Student: The target is the ATP synthase gamma chain from Lachnospiraceae: MANSKEIQERMNGIRDTLKITNAMYLISSSKLRKARKNQQLVEDYFQTICNTIGDILNHMPQMEHIYLESAGQEKKGRSRRAYIVITADKGLAGAYNLNVIKLAEQEIEKYPDAKLFVIGQIGKHYFEEKNIPIEEGFLYSSQNPSLQRARNITVEVLEQFHEGRIDEVFILYTKMKNALQSEAVMMQLLPLSREQFRKRGNESRHTESFFPDARSVFNQIAPITMHGIIFSAMTESWCAELNDRMTAMDGASKSAKEMIAALKLAYNRTRQYSITQEITEVSAGAKAQKKKKARRK

The starting minibinder is: DEQDLLIFMQKFLKKNNGKNLKDLSEDEKEELFQKFVKEAEKNKGSKLSKSEKKDLRKYFKILIILFSDDDDDDDD

A model of the two together, with the target as the first chain:
Amino acid sequence: MANSKEIQERMNGIRDTLKITNAMYLISSSKLRKARKNQQLVEDYFQTICNTIGDILNHMPQMEHIYLESAGQEKKGRSRRAYIVITADKGLAGAYNLNVIKLAEQEIEKYPDAKLFVIGQIGKHYFEEKNIPIEEGFLYSSQNPSLQRARNITVEVLEQFHEGRIDEVFILYTKMKNALQSEAVMMQLLPLSREQFRKRGNESRHTESFFPDARSVFNQIAPITMHGIIFSAMTESWCAELNDRMTAMDGASKSAKEMIAALKLAYNRTRQYSITQEITEVSAGAKAQKKKKARRK
Amino acid sequence: DEQDLLIFMQKFLKKNNGKNLKDLSEDEKEELFQKFVKEAEKNKGSKLSKSEKKDLRKYFKILIILFSDDDDDDDD
Repeated sequence: MANSKEIQERMNGIRDTLKITNAMYLISSSKLRKARKNQQLVEDYFQTICNTIGDILNHMPQMEHIYLESAGQEKKGRSRRAYIVITADKGLAGAYNLNVIKLAEQEIEKYPDAKLFVIGQIGKHYFEEKNIPIEEGFLYSSQNPSLQRARNITVEVLEQFHEGRIDEVFILYTKMKNALQSEAVMMQLLPLSREQFRKRGNESRHTESFFPDARSVFNQIAPITMHGIIFSAMTESWCAELNDRMTAMDGASKSAKEMIAALKLAYNRTRQYSITQEITEVSAGAKAQKKKKARRK
Repeated sequence: DEQDLLIFMQKFLKKNNGKNLKDLSEDEKEELFQKFVKEAEKNKGSKLSKSEKKDLRKYFKILIILFSDDDDDDDD
């Protein structure tokens, strides 16, 4: 059994750790509120753009475009795939990174020649250690997503798409299912889904003028739509990361409090034993002293 | 790393806490923060960016609050 001083030192160490976990929780909570606010601020803008794509596709259902999936069936055969994988820059977020990394590994097993565009340091280091090829010049943080970063990512991926080096682009990211649960998911960025966007058109005004024509408008807004999709995926992933970190920190704080409570009980027992031992030793010493006096007398 | 940074700040506050942190004026808190920034730059070996200093100030403010409030739990 540790002595009472050792128990107290252990409690103080855990209290210090508890301060750190509480701080990390509060910081993540603050970042989460800001991320959700920023997401809300741009939501109407991107919704309007997506609705405009829907309006164009409802107006010209037969329009073919390199950014659109064919109106017919996708052809069988090898397709040059690219995956944008959104991971964190930091750990201590529960299973957040592992879940999306496992999804990416499953995809690379199916499509070993696929290109991997990794956002965030955790995923980058993971794939490098496993000697899984990644796009080396693709250096983007997952923290505090911005529209400009999403645009830069989009431009870089679109360059390879236009050069014919990739045919399909998917985003592997983390989606919030509800306030408590998240899920690693895959979404297709390119080609854009006709079905997804035509549904949005049914909710839009039908009389918009397309100047100079619908194809020209589509060419102008499709890249903006892709910026928005990537920004949305990055922001939802950022929110999920922060939520998972808050959950992990809350669990660590609760465990620390439980350990402190248990150590307080052990401390009190040890202190009682020490007091009892001292009283016993004082009594035994006094008794021995009385015996010496009695023998002299 | 945020955890390592917070641990470093905690050690700094314990070393430089000559008075109750909740009794410090805003000017005194700012002086303490600037002292921390100098120590962090010395430990890192380079200057901190404006963005880095902004994040440090937020974390430092949170830790001062937590150091000030933990005495309420000790009343048990």

Tutor: Every structure and binding outcome here is computed, not measured.

Student: The first candidate is L66V. Leu66, in the binder's third helix, rests against the target's Asn22, Ala23 and Leu26. What does valine do?

Tutor: Computed binding goes up, and this becomes the running best. Val66 keeps Asn22 and Ala23 but trades Leu26 for Lys19. A shorter hydrophobic side chain may fit more comfortably against this stretch of target helix.

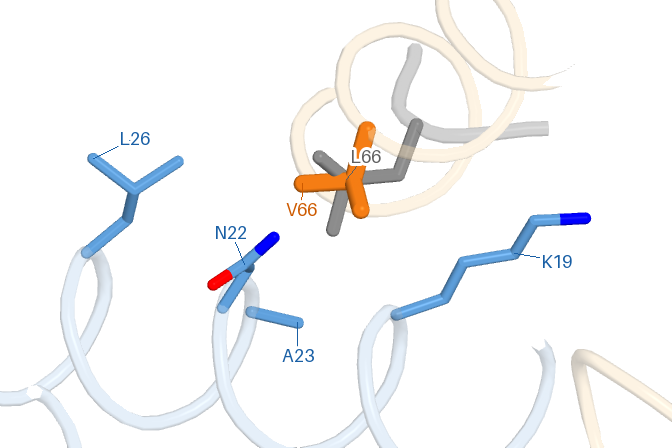
L66V beside the target's Lys19, Asn22, Ala23 and Leu26, with the old side chain gray, the new one orange and target residues blue. Dashes in these pictures mark polar contacts in a single prediction; the discussion ignores those that don't recur across predictions.

Student: What about Q3Y? Gln3, in the binder's first helix, lies against the target's Met24.

Tutor: Computed binding holds about level, so the change is left out. Tyr3 reaches the target's Ile20 and Leu92 instead of Met24, while the binder's Ile7 loses touch with Ile20. The gains and losses may cancel.

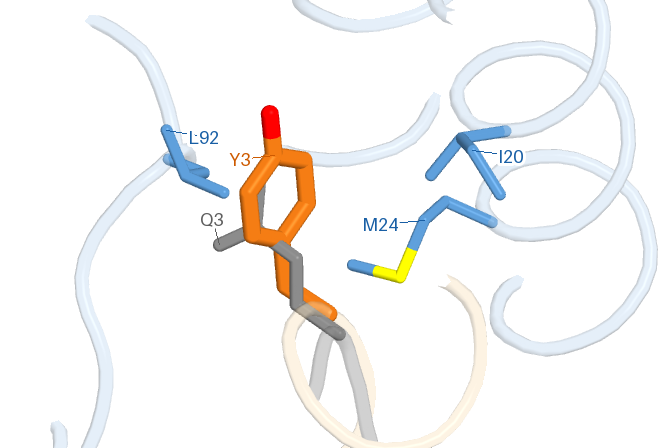
Q3Y with the target's Ile20, Met24 and Leu92.

Student: In the same helix, Leu6 sits against the target's Ile20, Ala23 and Ile27. How does L6M fare?

Tutor: Computed binding drops sharply, and the binder can no longer be placed reliably. Leu6 stays. Methionine is hydrophobic too, so this patch probably depends on leucine's branched shape.

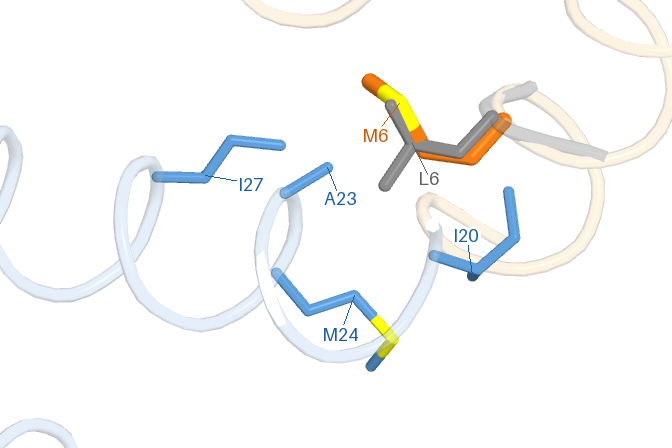
L6M with the target's Ile20, Ala23, Met24 and Ile27.

Student: Next is Q3Y/I62T/L63M. Gln3 touches the target's Met24. In the binder's third helix, Ile62 meets the target's Ala23 and Leu26, and Leu63 grazes Ile20 and Ala23.

Tutor: Computed binding rises, and all three join the running best. Tyr3 now spans the target's Ile20, Met24 and Leu92, Thr62 adds Ile27 to isoleucine's partners, and Met63 remains marginal. Broader coverage of the hydrophobic surface may explain it. Q3Y alone made little difference, though, and no single change can take the credit.

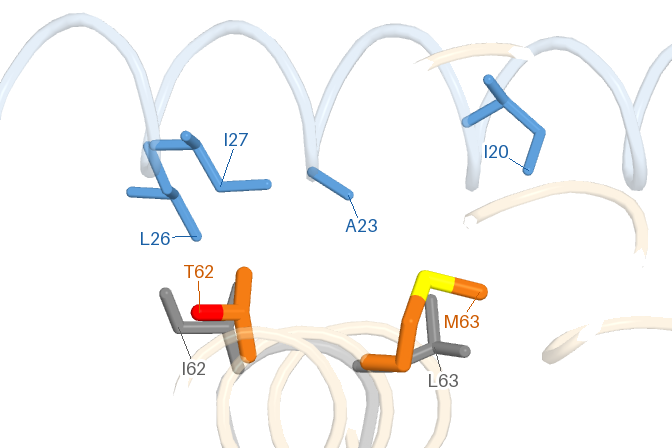
I62T and L63M with the target's Ile20, Ala23, Leu26 and Ile27.

Student: And F67M/D76N? The binder's Phe67 leans on the target's Lys19, and Asp76, ending the binder's acidic tail, brushes the target's Lys264.

Tutor: With this pair computed binding goes up, so both carry forward. Met67 still lies along Lys19, and Asn76 has no lasting partner. Elsewhere, the binder's Tyr59 gains a hydrogen bond to the target's Lys31, and Met63 settles against Ile20. The third helix may seat better, though the two changes cannot be separated.

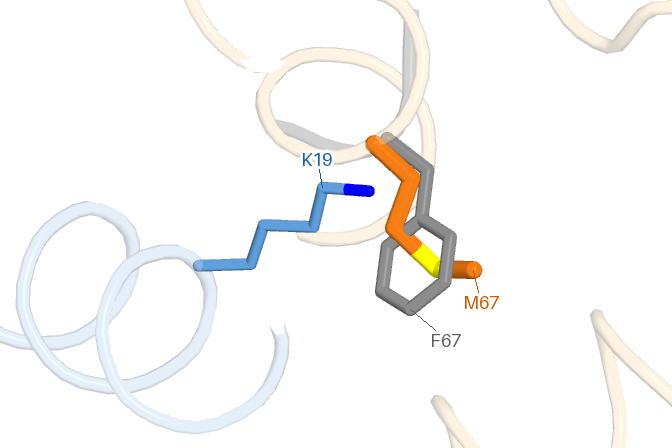
F67M with the target's Lys19.

Student: Lys58, in the binder's third helix, has no consistent target contact in the running best. What happens when K58E reverses its charge?

Tutor: There is little change in computed binding, and Lys58 stays. Glu58 makes a hydrogen bond to the target's Ser30 and a salt bridge with Lys34, while the binder's Tyr59 also leans on Lys31. Exposed polar pairs compete with water, which may be why these add so little.

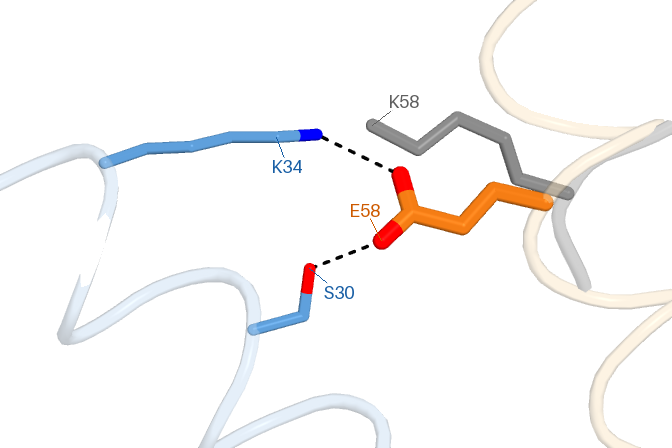
K58E with the target's Ser30 and Lys34.

Student: In the binder's tail, Asp72 only skims the target's Arg15. What comes of D72W?

Tutor: Computed binding goes down, so the change is dropped. Trp72 finds no stable partner. A bulky hydrophobic ring may be a liability with nowhere to bury it, but the contacts offer no clear explanation.

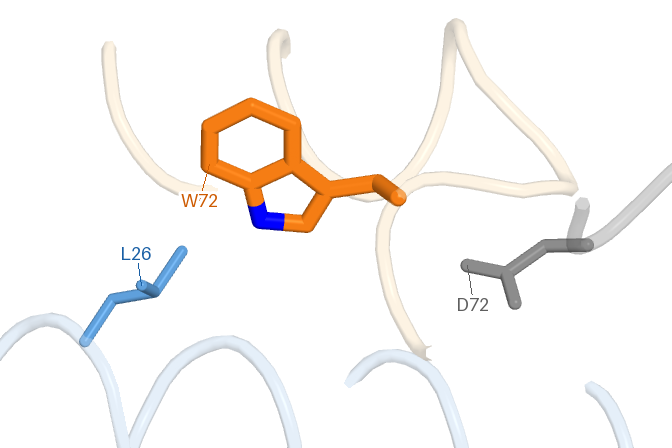
D72W near the target's Leu26, with the old binder laid onto the new pose.

Student: D55E/D69E lengthens two acidic side chains, one in the binder's third helix and one in its tail. Neither aspartate holds a target contact.

Tutor: Computed binding is essentially unchanged, and the running best stands. Glu55 just reaches the target's Lys31, and Glu69 its Lys19. The charges are complementary, but such glancing encounters probably contribute little.

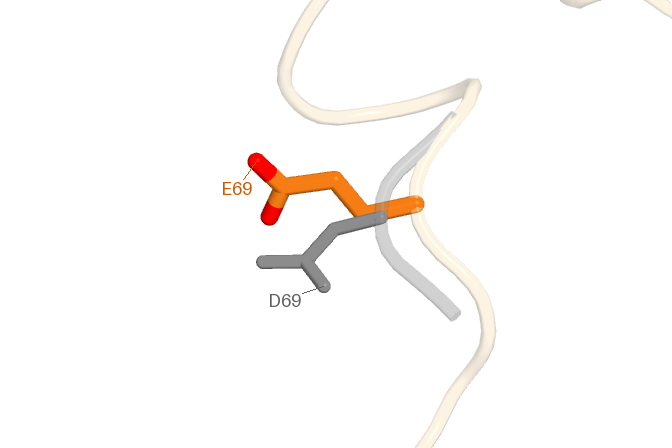
D69E, with no target residue close enough to be drawn.

Student: Glu2, in the binder's first helix, forms a salt bridge with the target's Lys31. What does E2Y do?

Tutor: It sends computed binding far down, leaving no dependable placement, and Glu2 is retained. Tyrosine cannot supply the negative charge, so the salt bridge may be an anchor. The ring's bulk could also be to blame.

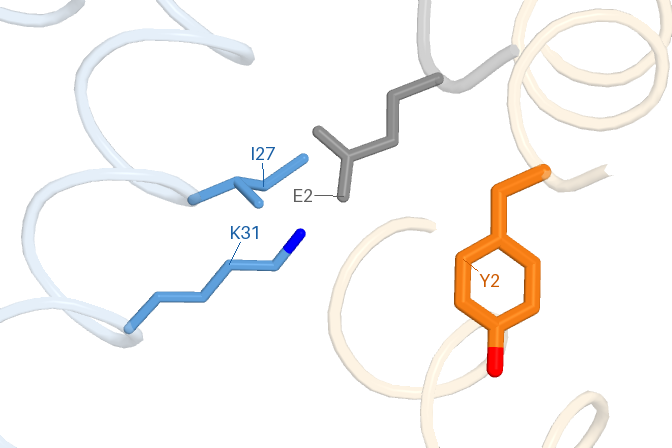
E2Y with the target's Ile27 and Lys31, the variant laid onto the earlier design's pose.

Student: Now Q10L/K58E. The binder's Gln10, also in the first helix, hydrogen-bonds to the backbone of the target's Asp16 and nestles against Asp16 and Ile20. Lys58 has no regular partner.

Tutor: Computed binding stays about where it was, and neither change is kept. Leu10 touches both target residues without the hydrogen bond, so hydrophobic contact may compensate. Glu58 has no persistent contact here, which casts doubt on its earlier salt bridge.

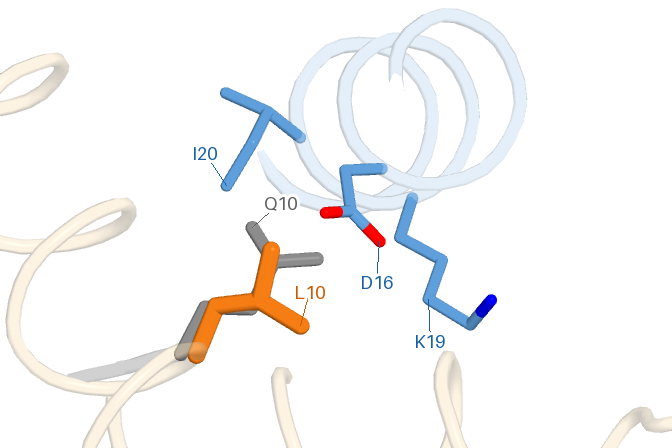
Q10L with the target's Asp16, Lys19 and Ile20.

Student: How about L6W/Q10R/T62Y? In the running best, Leu6 touches the target's Ile20, Ala23, Met24 and Ile27. Gln10 meets Asp16 and Ile20, and Thr62 meets Ala23, Leu26 and Ile27.

Tutor: The result is a steep fall in computed binding, with no trustworthy structure for the complex, and the candidate is set aside. All three side chains grow, so crowding could keep the helices apart. Which change matters most is unresolved.

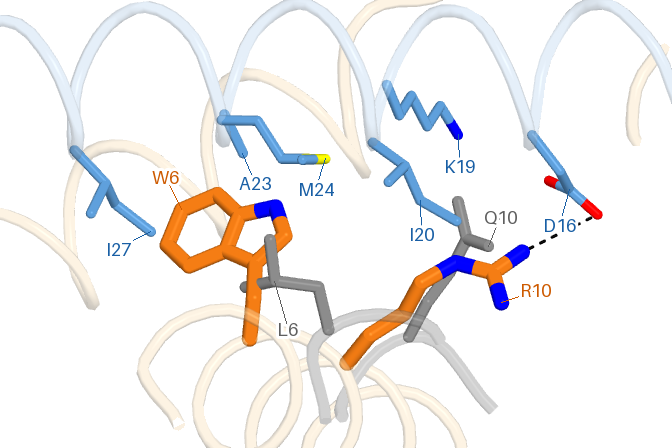
L6W and Q10R with the target's Asp16, Lys19, Ile20, Ala23, Met24 and Ile27.

Student: Then there is L6I/I7A/Y59D. Leu6 covers that same hydrophobic patch, and Ile7 touches the target's Ile20. Tyr59 lies on the target's Ile27 and hydrogen-bonds to Lys31.

Tutor: Computed binding goes down a long way, and the binder's position becomes uncertain. None of these is kept. Together they reshape one hydrophobic side chain, trim another and replace a ring with a charge. Any of those could undermine the fit.

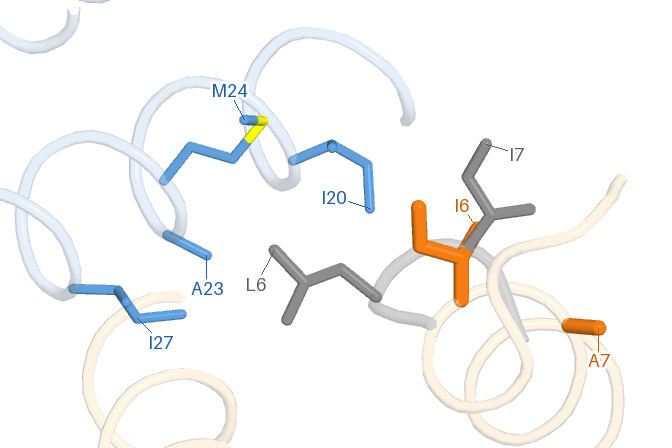
L6I and I7A with the target's Ile20, Ala23, Met24 and Ile27, the variant laid onto the earlier design's pose.

Student: What about L6I alone, where leucine contacts the target's Ile20, Ala23, Met24 and Ile27?

Tutor: By itself it lowers computed binding greatly, so Leu6 remains. Ile6 keeps the other partners but loses Ala23, and the binder's Met63 comes away from the target's Ile20. Isoleucine is the same size but branches closer to the backbone. As with methionine, shape seems to be the problem.

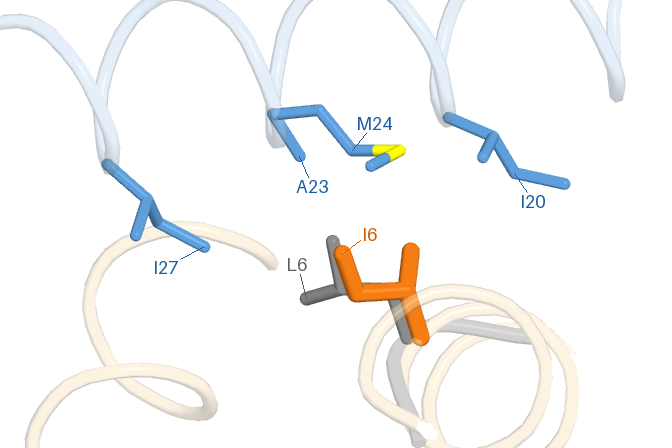
L6I with the target's Ile20, Ala23, Met24 and Ile27.

Student: The next candidate is L6W/Y59I/D72W. Leu6 sits on the target's patch around Ala23, Tyr59 engages Ile27 and Lys31, and Asp72 grazes Arg15.

Tutor: Computed binding plunges, no reliable arrangement emerges, and the running best is unchanged. Tryptophan may overfill leucine's space, and Ile59 cannot make tyrosine's hydrogen bond. D72W was also unfavorable alone, so the loss cannot be pinned on one change.

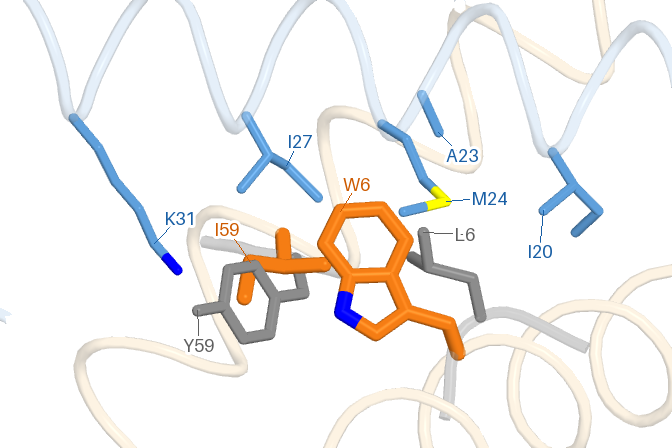
L6W and Y59I with the target's Ile20, Ala23, Met24, Ile27 and Lys31, the variant laid onto the earlier design's pose.

Student: And I7A/Q10L? Both original residues touch the target's Ile20, and Gln10 also contacts Asp16 and hydrogen-bonds to its backbone.

Tutor: Computed binding hardly moves, and the pair is not adopted. Ala7 only just reaches Ile20, while Leu10 lies against Asp16 and Ile20. Neither Ile7's bulk nor Gln10's hydrogen bond looks essential, at least with leucine covering that spot.

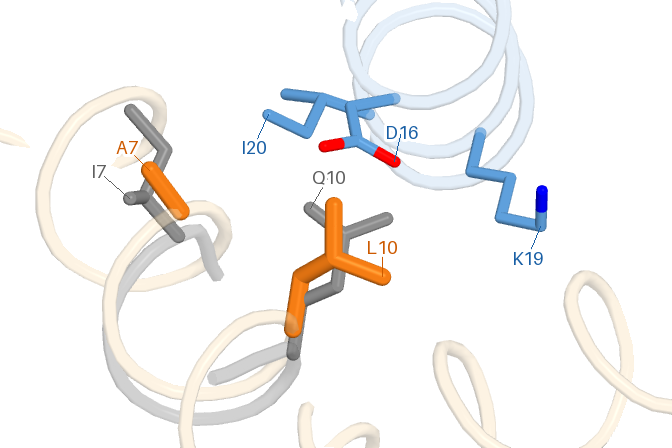
Q10L and I7A with the target's Asp16, Lys19 and Ile20.

Student: What does D72T do to the tail position where aspartate brushes the target's Arg15?

Tutor: It leaves computed binding much the same, and Asp72 stays. Thr72 makes no lasting contact. The negative charge therefore seems dispensable, and the drop with tryptophan more likely reflects its size or hydrophobicity.

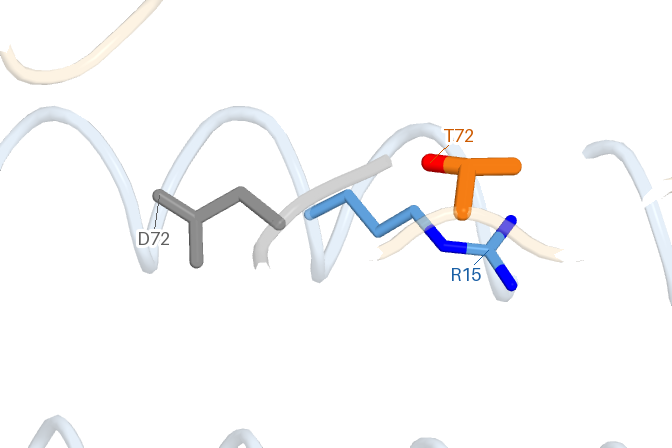
D72T with the target's Arg15, the old binder laid onto the new pose.

Student: Which design is best overall?

Tutor: The one carrying Q3Y/I62T/L63M/L66V/F67M/D76N. Its computed binding is far above the starting design's, and its interface is modelled with confidence. Its sequence is: DEYDLLIFMQKFLKKNNGKNLKDLSEDEKEELFQKFVKEAEKNKGSKLSKSEKKDLRKYFKTMIIVMSDDDDDDDN

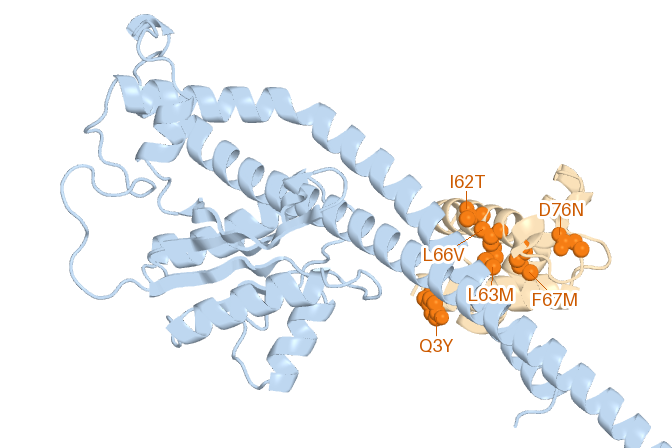
The final complex, with the target pale blue, the binder pale orange and side chains that differ from the start as orange spheres.

Student: So what does this target want from a binder?

Tutor: The predictions favor two helices covering the target's hydrophobic stripe of Ile20, Ala23, Met24, Leu26 and Ile27. At its heart they favor leucine at binder position 6, where even methionine or isoleucine is costly. They also favor an acidic Glu2 paired with the target's Lys31.

On the binder's third helix, compact valine at 66 is preferred to leucine. The best design also has tyrosine at 3 reaching the target's Leu92, Thr62 and Met63 on the stripe, and Met67 along Lys19, though these arrived in groups. Tyr59 meets the target's Ile27 and Lys31, and Lys14 pairs with Asp16, but neither binder residue was changed on its own.

Binder positions 7 and 10 tolerate alanine and leucine together, and the acidic changes at 55, 58 and 69 bring no clear predicted gain. The predictions argue against reshaping Leu6, replacing Glu2 with an aromatic ring, enlarging several central side chains at once, or putting tryptophan at tail position 72.